# Fitting a nanobody to a GIY-YIG domain-containing protein

This site on a GIY-YIG domain-containing protein poses a mixed chemical problem. One helix presents an acidic and a basic side chain close together, while nearby strands, helices and loops offer leucines, aromatic rings and backbone groups. A binder must cover the greasy surfaces while giving the polar groups partners or access to water.

Target sequence: MNWLVYLIRCSDGTLYTGITTDIERRLREHATGKGAKYFRGRQPVELLYLEEGHDRSSASKREIAIKRLRRTEKDLLPASTSNSLSRPDFALSWSPLLREVAVRQDPAATAP

Starting nanobody (VHH): EVQLVESGGGLVQAGGSLRLSCVASGILLRFKIHAWYRQPPGNERDWVATILLGLAKYADSVKGRFTVSRDNAKNTLYLQMNSLEPEDTATYYCWDRSRNIWGQGTLVTVSS

This is the structural model for those sequences.
Amino acid sequence: MNWLVYLIRCSDGTLYTGITTDIERRLREHATGKGAKYFRGRQPVELLYLEEGHDRSSASKREIAIKRLRRTEKDLLPASTSNSLSRPDFALSWSPLLREVAVRQDPAATAP
Amino acid sequence: EVQLVESGGGLVQAGGSLRLSCVASGILLRFKIHAWYRQPPGNERDWVATILLGLAKYADSVKGRFTVSRDNAKNTLYLQMNSLEPEDTATYYCWDRSRNIWGQGTLVTVSS
């Protein structure tokens, strides 16, 4: 269960829906011409929505469902309870990676 | 070589403000997850804030007082700290998740 469903606001004001296993990599790809064709002439500006807890199949189904929404309905997604970005502990869900790597690269331990 | 360099720390009265900077070289900040952490004297490093694209998240202890932002043209991450309290005294570090790189830290001392 490592697939993410996401919604991005683009530089032209339009919204892009996609799925990925790594949101940092995918945003970089979109911005540098290695991502979706939609971003040839558009830049990702804001991550509005991130939905965790999917496998590839369920993420694909959810992506299709979101793409079928009217713009006014997509505009409600950022505030919905299914948006991982609105959870109080969202930033902490990335902390396990930091904790694991921070032990190996503690600035105090590597100081002269 | 990829480096992060924090600056802007110093001594400030309670209720005062400071703006910390984290200048990146060898890596672009725009499309990456970055965070501010702080290490109070004699304590472990605590998460302060995270930024990804247009989204920022904050620890409860700093919400409403601290603001993280990014200047893409200067390749610089900022932490605006308002309404500072003695409990905010710490060495502040910026962190790049993609390379797991820390800056050297900048000391903030808040006097009563």

All structures and outcomes here are computed, with binding judged from predicted interface quality and never tested by experiment. Numbering runs sequentially along each chain, without an antibody numbering scheme. Each mutant is made from, and compared with, the best design so far, called the incumbent. Replacements are always in the binder, whose recognition loops are CDR1, CDR2 and CDR3.

## p.Trp95Ile

Problem: Is the p.Trp95Ile mutant a predicted improvement over the incumbent for binding the target?

Solution: No, it is a predicted step backward. Trp95, in CDR3, has no steady target contact, yet with isoleucine the binder cannot be placed reliably. Contacts do not explain this, though the large ring may support the binder's own structure.

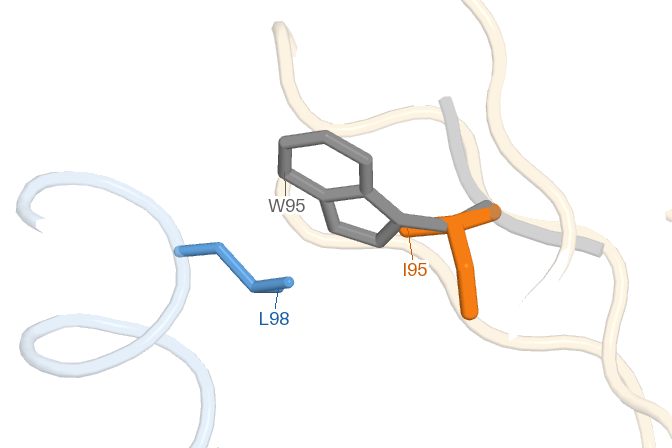
p.Trp95Ile overlaid on the earlier pose near target Leu98, with the old side chain gray, the new one orange and target residues blue. In every panel, a dashed line is a polar contact in that particular model; the discussion ignores those that don't recur across predictions.

## p.Phe31Met

Problem: Is the binder predicted to bind the target better with p.Phe31Met?

Solution: No, predicted binding is worse. Phe31, in CDR1, rests against Arg28 and Ala31 of the target helix. Methionine is also hydrophobic but leaves the pose uncertain, perhaps because a flexible chain covers this surface less well than a flat ring.

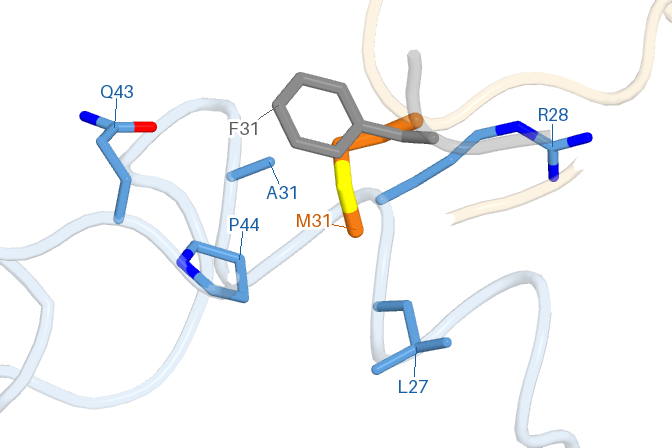
p.Phe31Met beside target Leu27, Arg28, Ala31, Gln43 and Pro44.

## p.Ile33Gly

Problem: How does predicted affinity change with p.Ile33Gly?

Solution: Predicted affinity falls. Ile33, in CDR1, touches target Glu24 and Trp94 and hydrogen-bonds to Glu24 through its backbone. With glycine, no dependable pose emerges. Deleting the side chain probably removes useful packing and loosens the backbone that makes this bond.

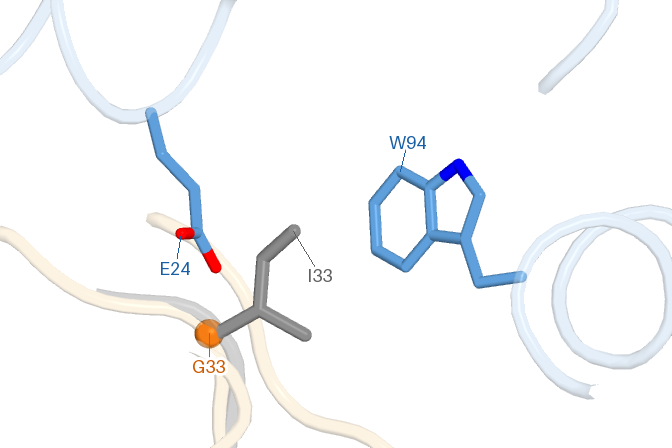
p.Ile33Gly overlaid on the earlier pose, with target Glu24 and Trp94.

## p.Ser98Trp

Problem: Could p.Ser98Trp cost the binder some of its predicted grip?

Solution: Yes, the predicted grip loosens. Ser98, in CDR3, only grazes target Glu24, and the tryptophan mutant has no well-defined placement. A bulky, largely nonpolar ring may be a poor neighbor for this charged patch.

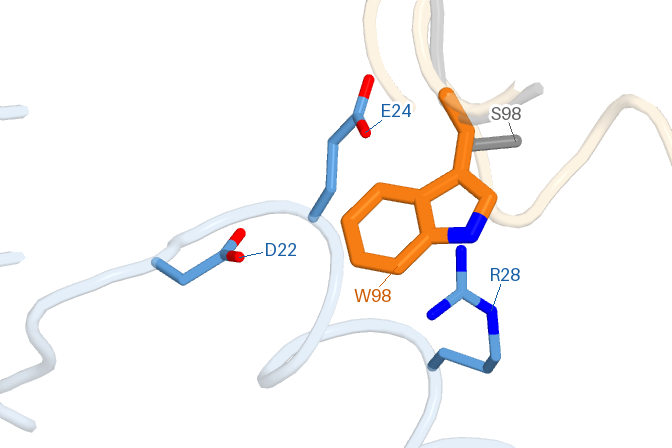
p.Ser98Trp overlaid on the earlier pose, with target Asp22, Glu24 and Arg28.

## p.Trp95Tyr

Problem: Is the p.Trp95Tyr mutant predicted to be a better, worse or equivalent binder?

Solution: A worse binder, by prediction. Tyrosine keeps an aromatic ring in CDR3, but the pose becomes unreliable, as with isoleucine. Since Trp95 has no steady target contact to lose, its particular size and shape may matter indirectly.

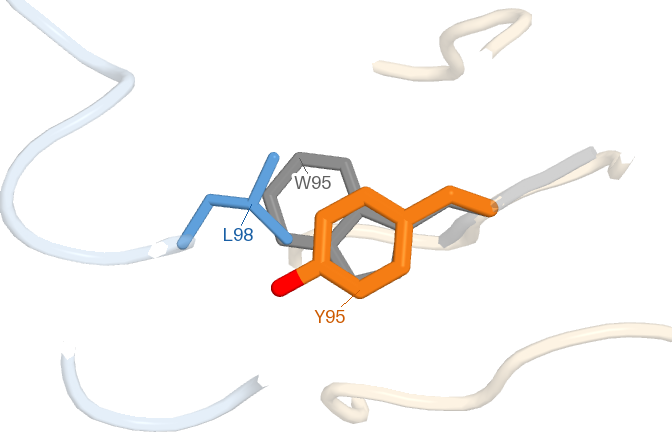
p.Trp95Tyr overlaid on the earlier pose near target Leu98.

## p.Lys32Pro

Problem: Does p.Lys32Pro improve on the incumbent's predicted binding?

Solution: No, it is predicted to be on par. Lys32, in CDR1, sits near the like charge of target Arg28. Proline removes that pairing and contacts target Glu24 and Leu27, and the pose shifts.

Binder Arg30 gains a hydrogen bond to the backbone of target Ala31, binder Leu52 meets target Phe90, and binder Leu53 forms a backbone-to-backbone hydrogen bond with target Leu47. However, binder Ile33 loses its backbone bond to Glu24. The gains and the loss may cancel, and the incumbent stays.

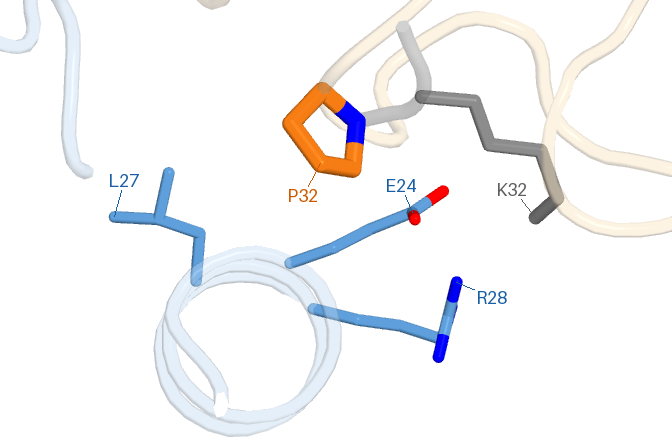
p.Lys32Pro beside target Glu24, Leu27 and Arg28.

## p.Gly54Ser

Problem: Does the modelled binder hold the target better with p.Gly54Ser?

Solution: No, predicted binding is about the same. Gly54, in CDR2, brushes Val45 and Glu46 on a target strand. Serine may be small enough to fit, but its pose is too uncertain to assign contacts. Glycine is retained.

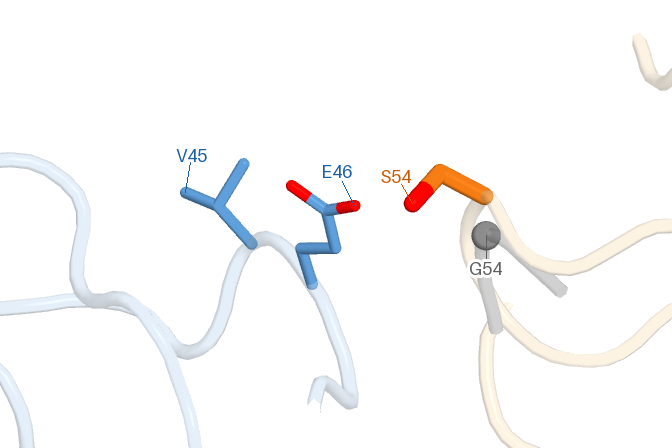
p.Gly54Ser beside target Val45 and Glu46.

## p.Phe31Leu

Problem: What happens to predicted affinity with p.Phe31Leu?

Solution: Predicted affinity falls. Leucine replaces the CDR1 ring lying against target Arg28 and Ala31, and the complex no longer settles into a trustworthy arrangement. Together with methionine, this suggests that hydrophobicity alone cannot stand in for phenylalanine in this design.

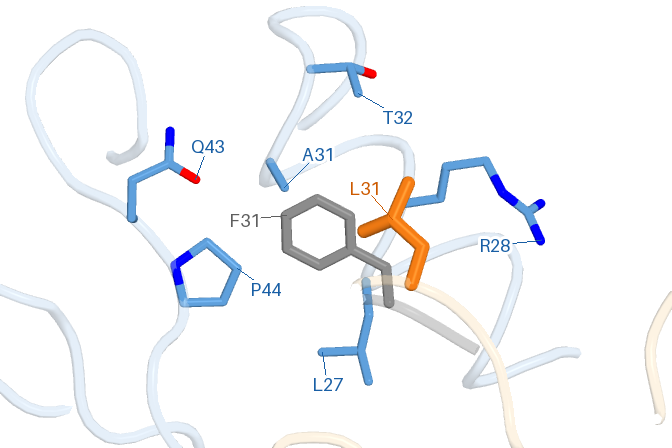
p.Phe31Leu overlaid on the earlier pose, with target Leu27, Arg28, Ala31, Thr32, Gln43 and Pro44.

## p.Ile33His

Problem: Might p.Ile33His weaken the binder's predicted grip?

Solution: Yes, the predicted grip loosens, and the pose is in doubt. Histidine puts a flat, polar ring where isoleucine fits against target Glu24 and Trp94. Since glycine also fares worse, this CDR1 position seems to need a suitably shaped nonpolar side chain.

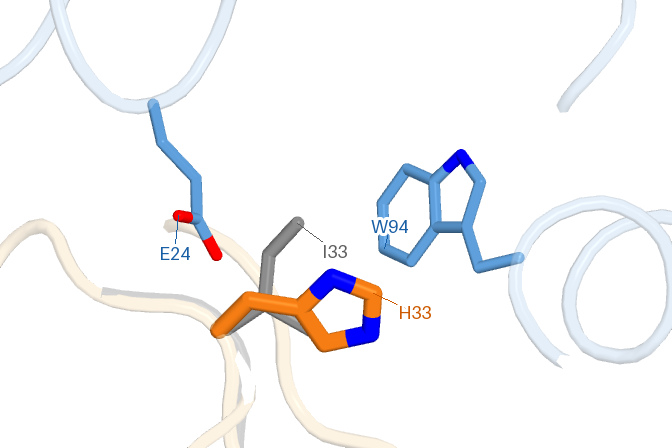
p.Ile33His overlaid on the earlier pose, with target Glu24 and Trp94.

## p.Gly54Leu

Problem: Evaluate p.Gly54Leu: is the predicted binder better, worse or equivalent?

Solution: It is predicted to be worse. Leucine adds bulk where glycine skims target Val45 and Glu46, and no reliable placement is found. Given the neutral result with serine, this part of CDR2 may have room only for small residues.

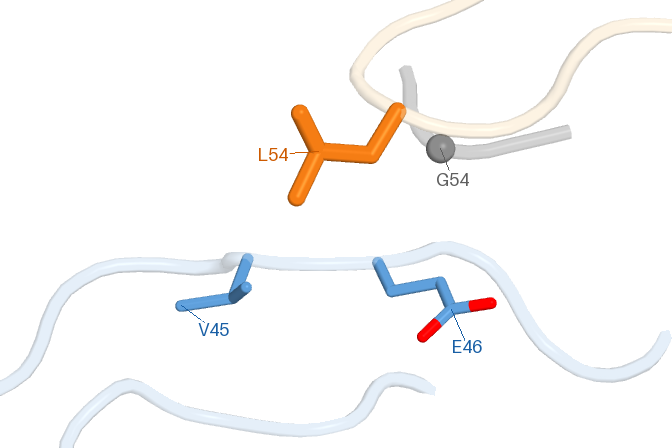
p.Gly54Leu beside target Val45 and Glu46.

## p.Lys32Met

Problem: Is the p.Lys32Met mutant expected to bind better than the incumbent?

Solution: No, it is expected to be on par. Methionine keeps a long chain in CDR1 while removing the positive charge near target Arg28, though its pose is uncertain. Neither uncharged replacement helps, so that repulsion is probably not a major handicap.

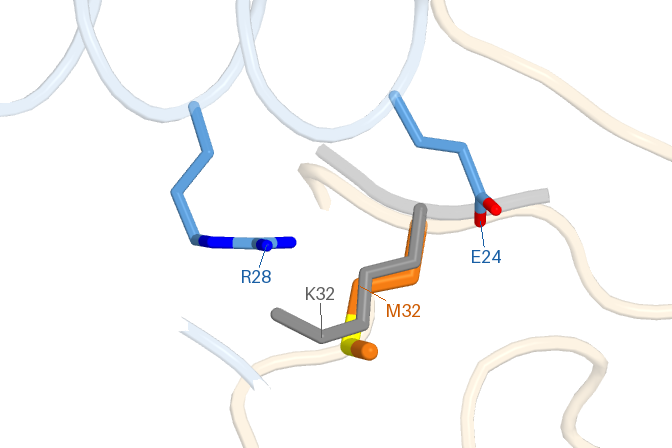
p.Lys32Met beside target Glu24 and Arg28.

## p.Leu55Phe

Problem: Is the binder predicted to bind the target better with p.Leu55Phe?

Solution: Yes, predicted binding is better. Leu55, in CDR2, contacts target Leu85. Phenylalanine keeps that contact and also reaches target Phe90, while binder Leu53 gains a backbone-to-backbone hydrogen bond with target Leu47. The broader ring plausibly covers this hydrophobic patch more fully. This mutant becomes the incumbent.

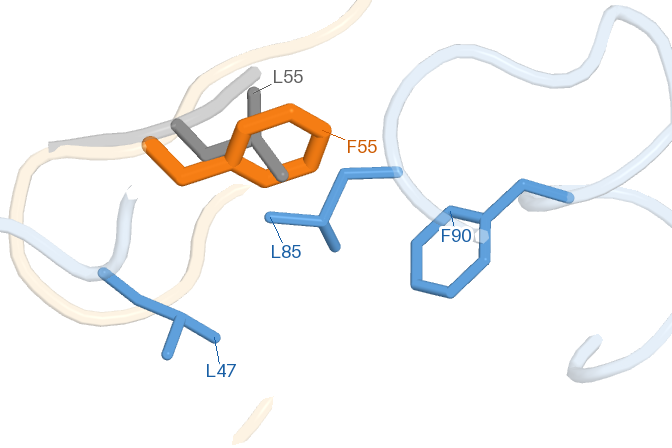
p.Leu55Phe beside target Leu47, Leu85 and Phe90.

## p.Ser98Arg

Problem: Describe the change in predicted affinity resulting from p.Ser98Arg.

Solution: Predicted affinity holds steady. Where serine hardly reaches target Glu24, arginine lies against it and forms salt bridges with target Asp22 and Glu24. However, it also approaches the positive target Arg28, and binder Arg97 loses its own salt bridge to Glu24. The neighboring CDR3 arginines appear to compete for that partner. Serine stays.

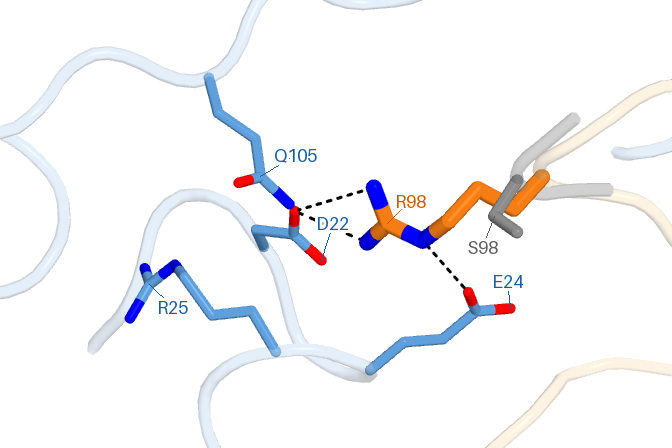
p.Ser98Arg with target Asp22, Glu24, Arg25 and Gln105.

## p.Phe31Thr + p.Gly54Ala

Problem: Could p.Phe31Thr + p.Gly54Ala cost the binder some of its predicted grip?

Solution: Yes, the predicted grip loosens greatly. In the incumbent, Phe31 covers target Leu27, Arg28 and Ala31, while Gly54 lightly touches target Val45 and Glu46. The double mutant cannot be positioned with confidence. It shrinks a CDR1 side chain and adds a methyl group in CDR2 at once, so neither change can be blamed alone.

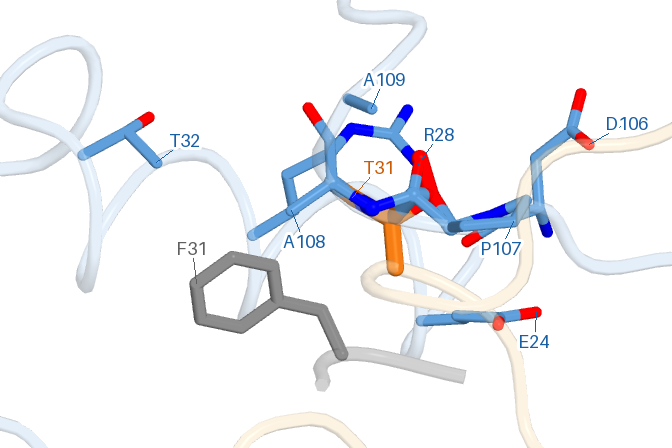
p.Phe31Thr in the double mutant, with target Glu24, Arg28, Thr32, Asp106, Pro107, Ala108 and Ala109.

## p.Lys32Arg

Problem: Does p.Lys32Arg give a better, worse or equivalent binder in the prediction?

Solution: A better predicted binder. In this incumbent, Lys32 rests against target Glu24, whereas arginine only grazes it. Elsewhere, binder Trp95 meets target Ser95 and binder Ser98 hydrogen-bonds to Glu24, while framework Arg45 loses contact with target Leu97. Arginine's own contacts do not explain the gain, which may come from a small adjustment of the interface. This mutant is the new incumbent.

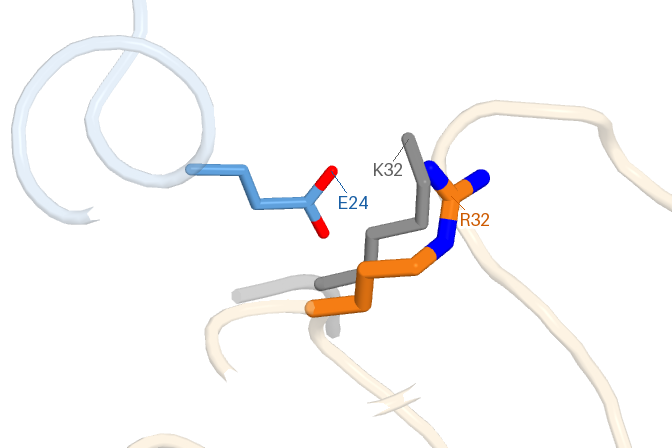
p.Lys32Arg beside target Glu24.

## p.Phe55Trp

Problem: Is the p.Phe55Trp mutant a predicted improvement over the incumbent?

Solution: Yes, a predicted improvement. Tryptophan keeps phenylalanine's contacts with target Leu85 and Phe90, extends to target Ala91 and Trp94, and hydrogen-bonds to the Leu85 backbone. Binder Thr50 now touches Trp94, and binder Lys57 touches Ala91.

In exchange, Lys57 gives up hydrogen bonds to the backbone of target Leu85 and Arg87, and binder Trp95 leaves target Ser95. The progression from leucine through phenylalanine to tryptophan suggests that this patch rewards a large aromatic surface. Trp55 is carried forward.

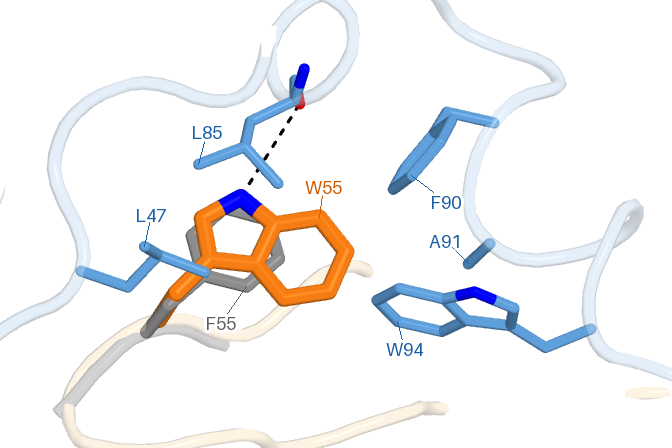
p.Phe55Trp beside target Leu47, Leu85, Phe90, Ala91 and Trp94.

## p.Leu53His + p.Lys57Arg

Problem: Is predicted binding better with p.Leu53His + p.Lys57Arg?

Solution: No, predicted binding is far worse, and no credible pose remains. Both replacements are in CDR2. Leu53 nestles against target Leu27, Pro44, Val45 and Glu46 and pairs its backbone with that of target Leu47. Lys57 hydrogen-bonds to the backbone of target Ser86 and touches Pro88 and Ala91. Polar histidine may disturb the first site, or arginine's broader tip the second, but this mutant cannot separate the effects.

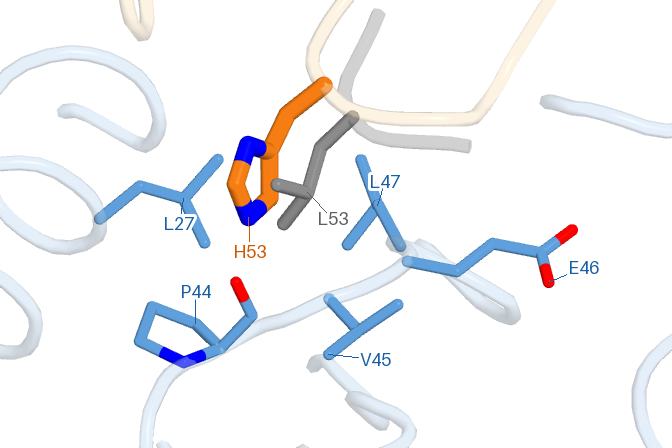
p.Leu53His in the double mutant, with target Leu27, Pro44, Val45, Glu46 and Leu47.

## p.Phe31Thr + p.Ala56Thr

Problem: How does predicted affinity respond to p.Phe31Thr + p.Ala56Thr?

Solution: Predicted affinity rises. Thr31, in CDR1, keeps contact with target Leu27 and Arg28 but gives up Ala31. Position 56, in CDR2, has no steady target contact as either alanine or threonine. Binder Leu52 newly reaches target Trp94.

These contacts offer no clear explanation, and neither replacement is tested alone. Thr31 also appears in an earlier mutant that fares far worse, but both its partner replacement and its background differ there. The present pair is carried forward.

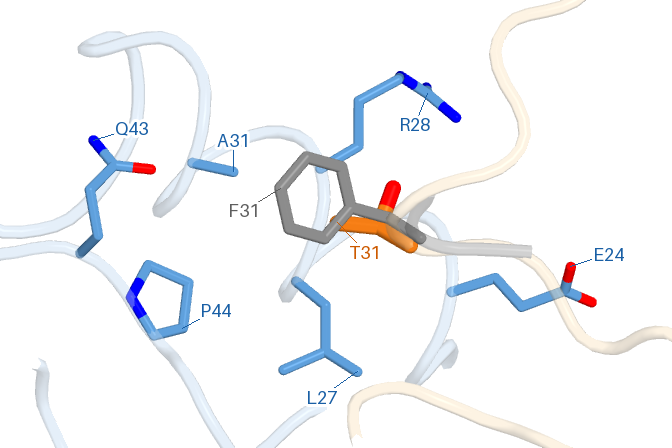
p.Phe31Thr in the double mutant, with target Glu24, Leu27, Arg28, Ala31, Gln43 and Pro44.

## The resulting design

The best design overall carries p.Phe31Thr + p.Lys32Arg + p.Leu55Trp + p.Ala56Thr. It is predicted to bind far better than the starting nanobody, with a confidently modelled interface.

Final sequence: EVQLVESGGGLVQAGGSLRLSCVASGILLRTRIHAWYRQPPGNERDWVATILLGWTKYADSVKGRFTVSRDNAKNTLYLQMNSLEPEDTATYYCWDRSRNIWGQGTLVTVSS

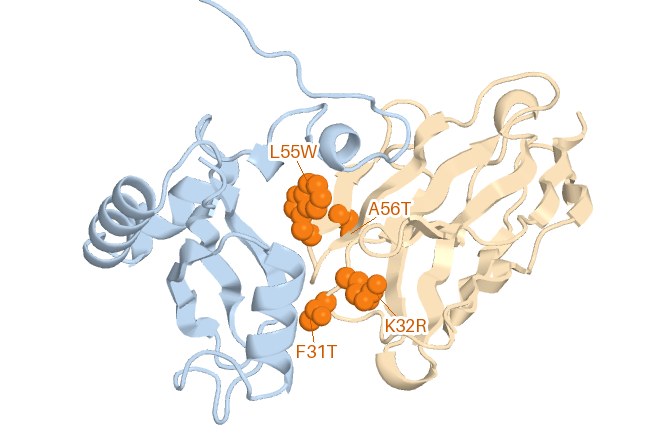
The whole final complex, with the target pale blue, the binder pale orange and side chains that differ from the start as orange spheres.

## What this target wants from a binder

The predictions favor broad hydrophobic coverage by CDR2. The clearest preference is for a large aromatic at binder position 55, with tryptophan against target Leu85, Phe90 and Trp94. Binder Leu52 and Leu53 cover the area around target Leu27 and Leu47, with Leu53 also bonding to the strand's backbone. Framework Trp47 adds nonpolar contact with target Ala91 and Leu92, and Tyr37 and Trp102 meet the target loop from Ser95 to Leu97.

Around target Glu24, the predictions favor Ile33 for packing and a backbone hydrogen bond, with Arg97 supplying a salt bridge. Binder Arg30 hydrogen-bonds to target Gln43 and the Pro44 backbone. Arginine is preferred at binder position 32 despite its proximity to target Arg28. Position 31 seems to depend on context: phenylalanine beats leucine and methionine in the starting design, while threonine is favored only in the final combination.

The predictions argue against replacing binder Ile33 or Trp95, which ends up touching target Pro96, and against leucine at position 54, tryptophan at position 98, or His53 together with Arg57. Extra positive charge at position 98 brings no predicted benefit, apparently because its new salt bridges displace an existing one.